Client: A leucine in a loop of my target, a flavin-nucleotide-binding protein from Lactobacillales, touches two helices of my minibinder at once. What surrounds it?

The target sequence: MKLTTDMKRLITENLAYIATVDNDGNPDIGPKMSIRVYDDETIVYDELTGKQTMANIENNGKAIIAVANESEMSGYRFSGPTQIIREGAFFEDATKWSVDGKHPLPKAAGVMKIEKIWTLAPGPTAGTPVTETEK

The starting binder: GKLSFEEMLAELRAAFKAAESGDVDAITAAIELQADLYHSVDSPEHKQEIIDLGREFQDKVSDKYFPYDQ

The predicted pose of the binder on its target:
């Protein structure tokens, strides 16, 4: 599923949060300053410490990313198969992104292939899944 | 002047050593120096050595200094 220009803008301009779940159903959520657009169908972020978020994703590949802007009353949620990548193109790109942006280096890249998108903005589609690119 | 690559590594190593104190300004300066040196060299092997030095520091101090990556 493809990101719209507005989705990419919100991801770029705002702090996003990633939620994961362990195999027993225990939820985990935290902010990741490195959550960013890789391409129109892919969101990536840096794993710095490699703790609960990474463990959950390695165990089941399940994640949801949320971003919102309170002043705009806008936001999105993104879900899809998510992987932890420690080598190859995604990891090399994450390393370069971190150096270029003067960020701490990743131990791994978290990589989500987007399958579902929800809008959080007020309106007739608020809280409903996007079945096709809507914007 | 220009620094040799070995002088660049020595400078970067000293910056990361200072950052082991946990001082935010020292950590910031070391990461900024790493980025500047990374972009100043052309050799992929030299770029990798600069990266490896930063990973060594981060492995040593990880949880203490990057708490917002939970």
């Amino acid at each position: 599923m493809k990101l719209t220009t507005d989705m990419k803008r919100l991801i770029t301009e705002n702090l996003a949060y990633i939620a994961t779940v362990d195999n027993d159903g225990n939820p985990d959520i935290g902010p990741k300053m490195s959550i960013r657009v890789y391409d129109d169908e892919t969101i990536v972020y840096d794993e710095l410490t490699g703790k609960q978020t990474m463990a959950n994703i390695e165990n089941n590949g399940k994640a949801i990313i949320a971003v919102a802007n309170e002043s705009e009353m806008s936001g999105y949620r993104f879900s899809g198969p998510t992987q932890i990548i420690r080598e190859g193109a995604f990891f090399e790109d994450a390393t370069k992104w971190s150096v270029d942006g003067k960020h701490p280096l990743p131990k791994a890249a978290g990589v989500m292939k987007i399958e579902k998108i929800w809008t959080l903005a007020p309106g007739p589609t608020a809280g409903t899944p996007v079945t096709e690119t809507e914007k | 002047g220009k620094l040799s690559f070995e002088e660049m590594l020595a400078e970067l190593r000293a910056a990361f050593k200072a950052a082991e104190s946990g001082d935010v300004d020292a950590i910031t300066a070391a990461i900024e120096l790493q980025a500047d040196l990374y972009h100043s060299v052309d050799s992929p092997e030299h770029k990798q050595e600069i990266i490896d030095l930063g990973r060594e520091f981060q492995d040593k101090v990880s949880d203490k200094y990057f708490p917002y990556d939970q």

Consultant: That is the target's Leu105, sharing a loop with Lys102 and Pro104. Binder helices 2 and 3 cover this loop and the target's nearby Val99, while the binder's tail reaches target Lys32, Leu48 and Thr49. All structures and outcomes here are computed, not measured.

Client: How would Q34M, in helix 2, change the binder's engagement with the target?

Consultant: It is predicted to strengthen engagement. Both glutamine and methionine rest against the target's Leu105, but methionine has no polar amide, which plausibly makes it a better partner for a greasy side chain. This candidate becomes the running best.

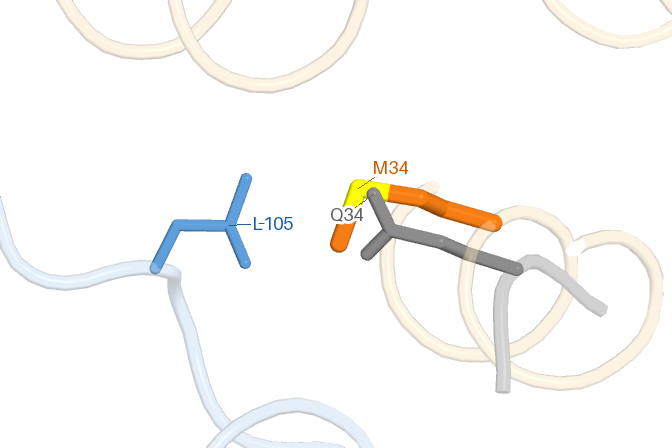
Q34M beside target Leu105, with the old side chain gray, the new one orange and target residues blue. In every panel, a dashed line is a polar contact in that particular model; the text counts only contacts that most of the models share.

Client: Do D63Y in helix 3, with D69Q and Q70S in the tail, improve complementarity?

Consultant: No, predicted binding is about unchanged, so they are not kept. The binder gives up salt bridges to target Lys51 and Lys32, and hydrogen bonds to Leu48 and Thr49. Perhaps in compensation, its Tyr63 meets target Thr49, and its Ser70 backbone hydrogen-bonds to target Lys32.

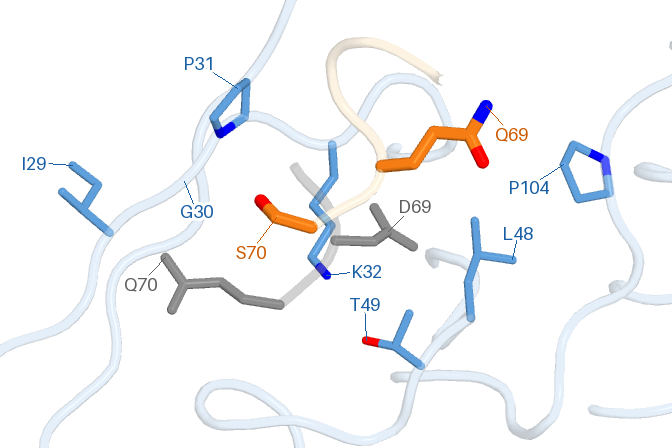
D69Q and Q70S near target Lys32, Leu48 and Thr49.

Client: Would Y38F in helix 2, R55K in helix 3 and Q70F make the binder better?

Consultant: Probably not; it looks worse, and the running best stands. Binder Arg55 lies against target Phe91 and hydrogen-bonds to Thr95 and the Pro106 backbone, bonds the shorter lysine loses. That may be the cost, though it is not isolated. Binder Phe38 still covers target Val99, and the new Phe70 only grazes the surface.

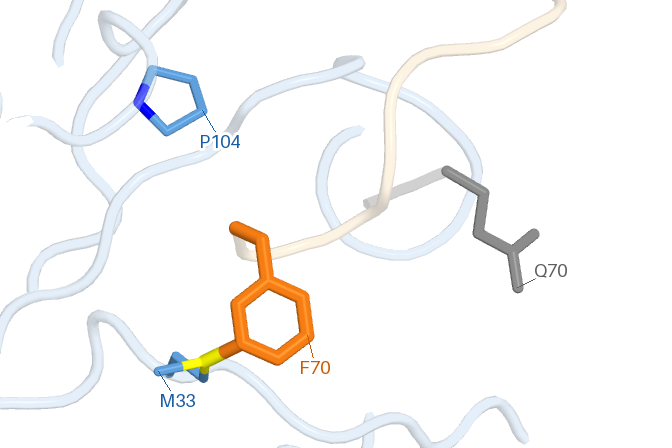
Q70F near target Met33 and Pro104, with the old binder laid onto the new pose.

Client: Relative to the running best, would Y68T be expected to raise or lower binding?

Consultant: Neither; binding would likely stay the same. The tail's Tyr68 only brushes target Pro31 and Lys32, so a threonine with no lasting contact seems to sacrifice little. Tyrosine stays.

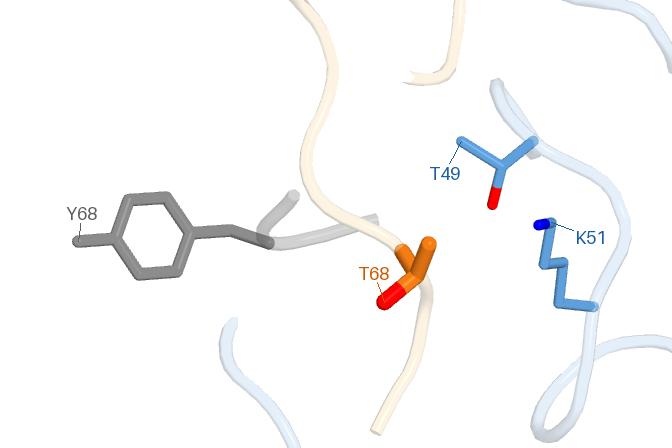
Y68T with target Thr49 and Lys51, the old binder overlaid on the new pose.

Client: Are A35Y in helix 2 and F66E in the tail favourable or unfavourable for binding?

Consultant: Strongly unfavourable in the prediction, so both are dropped. Binder Ala35 nestles against target Val99 and Lys102. Tyrosine reaches target His103 too, but binder Glu32 and His39 lose their contacts, suggesting that its bulk displaces the helix. Meanwhile, glutamate at 66 gives up the phenylalanine's nonpolar contact with target Leu48 and Pro104. Either mutation could be responsible.

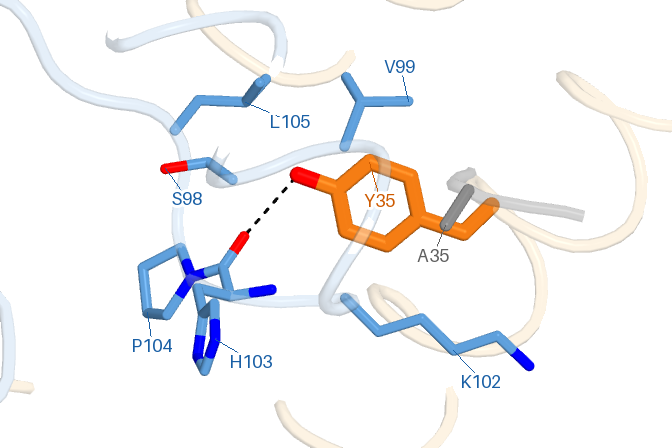
A35Y among target Val99, Lys102 and His103.

Client: How do you rate F66T with Q70T?

Consultant: Neutral, most likely, and neither is carried forward. Binder Thr66 still touches target Leu48 but no longer Pro104, while the binder's Thr70 makes backbone-to-backbone hydrogen bonds with target Gln52 and Thr53. Gain and loss may cancel.

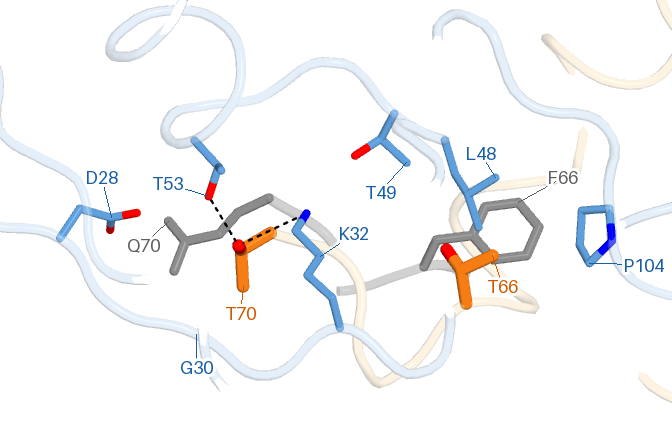
F66T and Q70T with target Leu48, Thr53 and Pro104.

Client: How would R55K and Q58L in helix 3, plus Q70Y, change engagement?

Consultant: They are predicted to weaken it greatly, and the candidate is set aside. The binder's Lys55 and Leu58 both touch target Leu105, but hydrogen bonds to target Thr95 and the Leu105 and Pro106 backbone disappear. Those polar groups may be left without partners. New backbone bonds from binder Tyr70 to target Lys32 and Thr53 apparently cannot compensate.

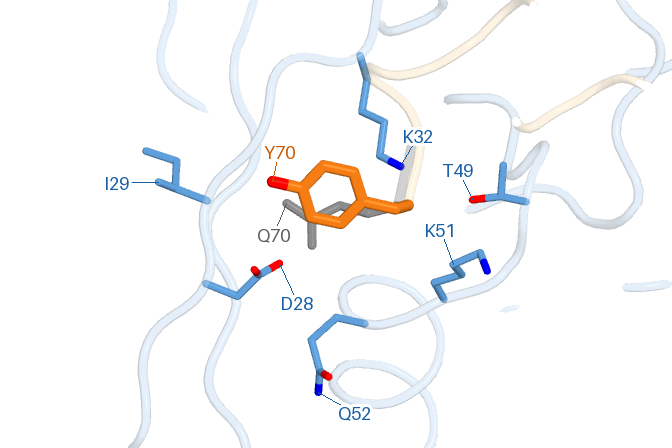
Q70Y near target Asp28, Lys32 and Gln52.

Client: Do E32D, M34F and A35T, all in helix 2, improve complementarity?

Consultant: No, modelled binding worsens, so none is kept. Binder Asp32 gains a salt bridge to target Lys102, but binder Asp36 loses its own. Target Val99 gains the binder's Phe34 while losing positions 35 and 39, and binder Ile31 leaves target Pro104. Larger side chains at 34 and 35 may disturb how the helix sits.

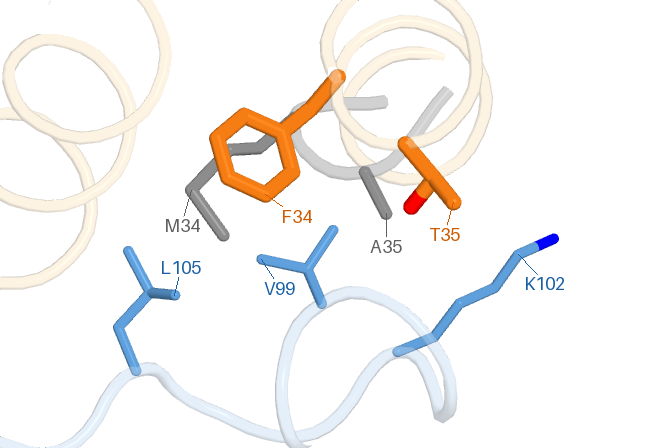
M34F and A35T against target Val99, Lys102 and Leu105.

Client: Would I51Y, G54S and Q58N, along helix 3, make the binder better?

Consultant: Probably not; it looks unchanged, and the running best stays. Binder Tyr51 trades target Thr95 for Phe91 and a hydrogen bond to the Pro106 backbone, both of which binder Arg55 gives up for other partners. The new Ser54 touches target Leu105, while the shorter Asn58 keeps the bond to that residue's backbone but loses its packing. Contacts seem mostly redistributed.

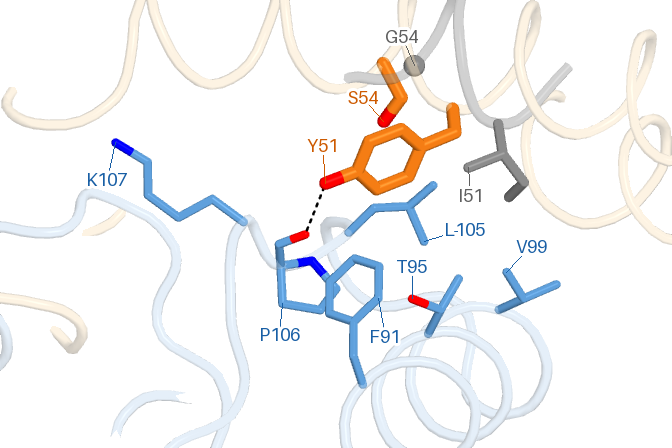
I51Y and G54S with target Phe91, Leu105 and Pro106.

Client: Would Y68F with D69H be expected to raise or lower binding?

Consultant: Neither, most likely, so they are not adopted. Binder Phe68 settles against target Met33, and their backbones hydrogen-bond. Binder His69 touches target Leu48 and Pro104 but forfeits the aspartate's hydrogen bonds and its salt bridge to target Lys32. It looks like an even exchange.

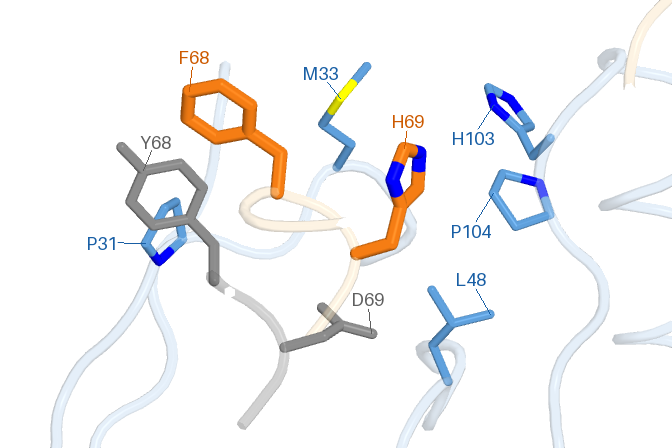
Y68F and D69H near target Met33, Leu48 and Pro104, with the old binder superimposed on the new pose.

Client: Are S62E, in helix 3, and Q70N favourable or unfavourable?

Consultant: Favourable, by prediction. Both original residues only skim the target. Binder Glu62 now reaches target Thr49 and pairs with the positive Lys107, while binder Asn70 hydrogen-bonds to target Asp28, Thr53 and the Ile29 backbone. Together they seem to outweigh binder Asp69 losing its hold on target Leu48 and Thr49. Both join Q34M in the running best.

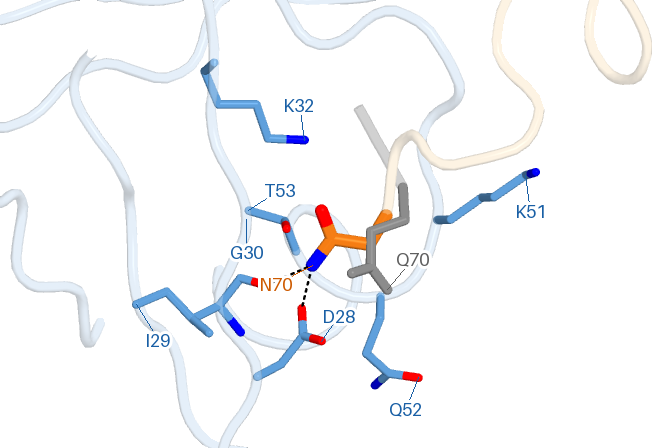
Q70N among target Asp28, Ile29 and Thr53.

Client: How do you rate M34K?

Consultant: Very harmful, most likely. Lysine hardly reaches the target's Leu105, where methionine sits snugly, and the binder's salt bridges to target Lys102 and Lys51 also vanish. As this mutation comes alone, it suggests that a charge suits this nonpolar spot poorly. Methionine stays.

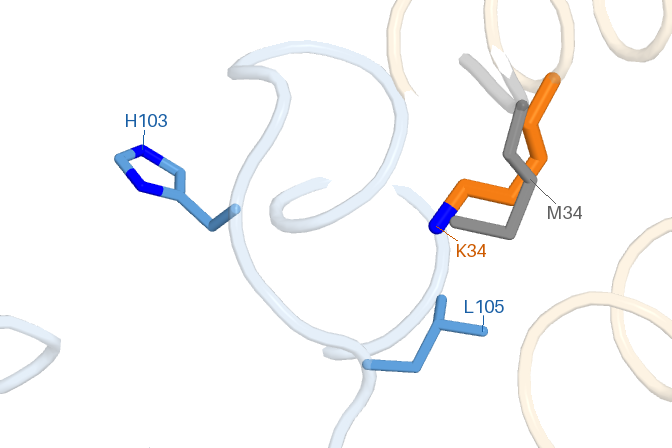
M34K beside target His103 and Leu105.

Client: How would E11L, in helix 1, and E32K change engagement?

Consultant: They are expected to weaken it, so this candidate is dropped. Binder position 11 has no stable contact either way. Binder Lys32 still lies against target Lys102, bringing two positive charges close. Repulsion is plausible, but an indirect effect of E11L cannot be excluded.

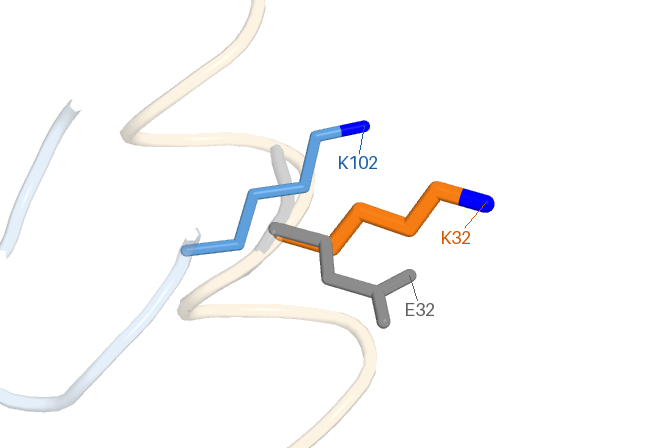
E32K beside target Lys102.

Client: Do V24I, in helix 2, E32K and R55L improve complementarity?

Consultant: No, computed binding is about unchanged, and the running best holds. Binder Leu55 keeps contact with target Leu105 but loses Phe91 and the arginine's hydrogen bonds. A salt bridge forms from binder Asp59 to target Lys107, as another breaks between binder Asp63 and target Lys51. The binder's Lys32 touches target Lys102 without an evident charge clash, and its Ile24 stays off the interface.

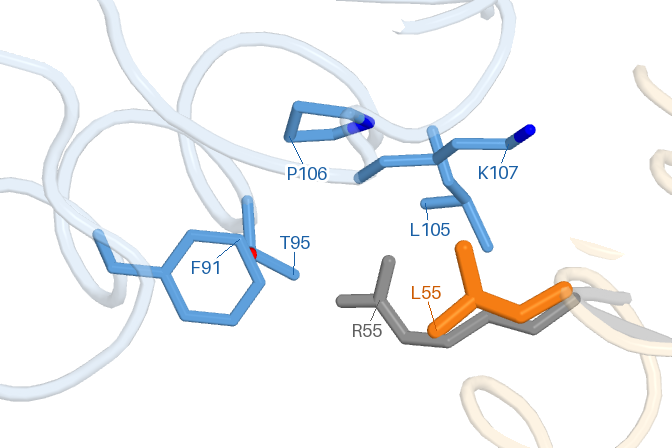
R55L with target Phe91, Leu105 and Lys107.

Client: Would I31E, in helix 2, make the binder better?

Consultant: Probably not; it looks far worse. Binder Ile31 leans on the nonpolar ring of target Pro104, which glutamate scarcely touches. Binder Asp36 also loses target Lys102, and binder His39 loses target Val99, so the isoleucine may help seat the whole helix. It is retained.

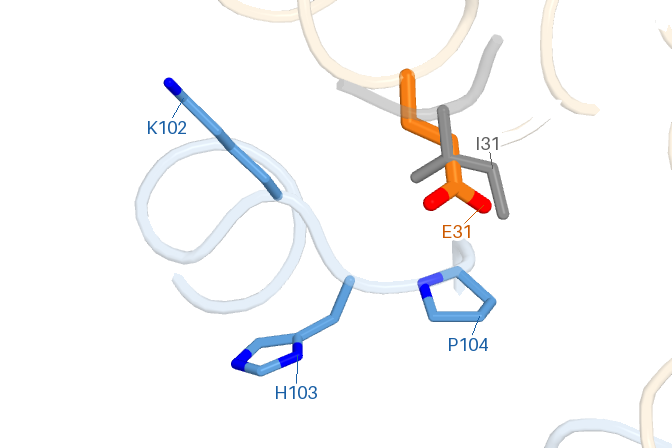
I31E near target Lys102, His103 and Pro104.

Client: Would E32K, L37V in helix 2, and R55L be expected to raise or lower binding?

Consultant: Raise it, most likely, making this the running best. Again binder Lys32 meets target Lys102, binder Leu55 meets target Leu105, and the binder's Asp59 gains a salt bridge as its Asp63 loses one. This candidate differs from the earlier neutral one only in carrying L37V instead of V24I. Neither position steadily touches the target, so the contacts do not explain the difference.

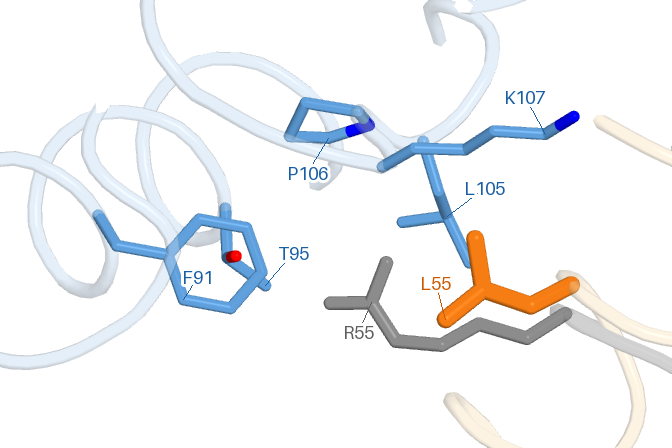
R55L among target Thr95, Leu105 and Lys107.

Client: Which design is best overall?

Consultant: The one carrying Q34M, S62E, Q70N, E32K, L37V and R55L. It is predicted to be far better than the start, with a confidently modelled interface.

Its sequence: GKLSFEEMLAELRAAFKAAESGDVDAITAAIKLMADVYHSVDSPEHKQEIIDLGLEFQDKVEDKYFPYDN

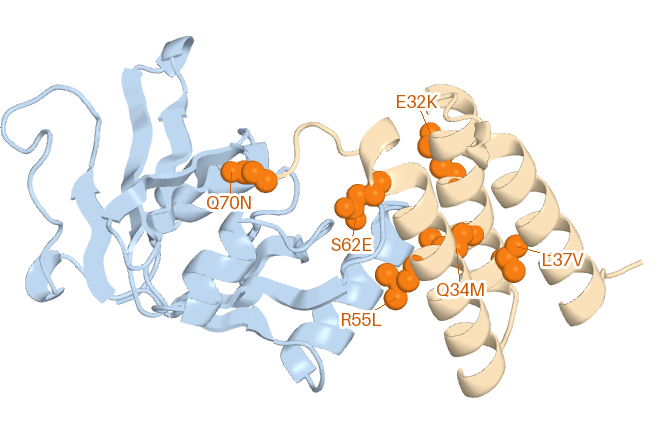
The whole final complex, with the target pale blue, the binder pale orange and side chains that differ from the start as orange spheres.

Client: So what does this target want from a binder?

Consultant: The predictions favour nonpolar cover for the target's Pro104 and Leu105, supplied by binder Ile31, Met34, Ile51, Leu55 and Phe66. The evidence is cleanest at 31 and 34, where mutations come alone. Alongside, the binder's small Ala35 fits against target Lys102, and its Tyr38 and His39 cover target Val99.

Around that patch, they favour polar partners: acidic binder residues at 36, 59 and 62 for target Lys102, Lys107 and Lys51, an amide at 58 for the target's Leu105 backbone, and asparagine at 70 near target Asp28. That support comes from contacts and combined mutations, so it is less certain. Binder positions 68 and 69 look tolerant.

They argue against a charge at 31 or 34 and, more tentatively, against bulk at 35, lysine at 55, leucine at 58 or glutamate at 66. Above all, they favour adding contacts at the rim while leaving helix 2 seated on the target's loop.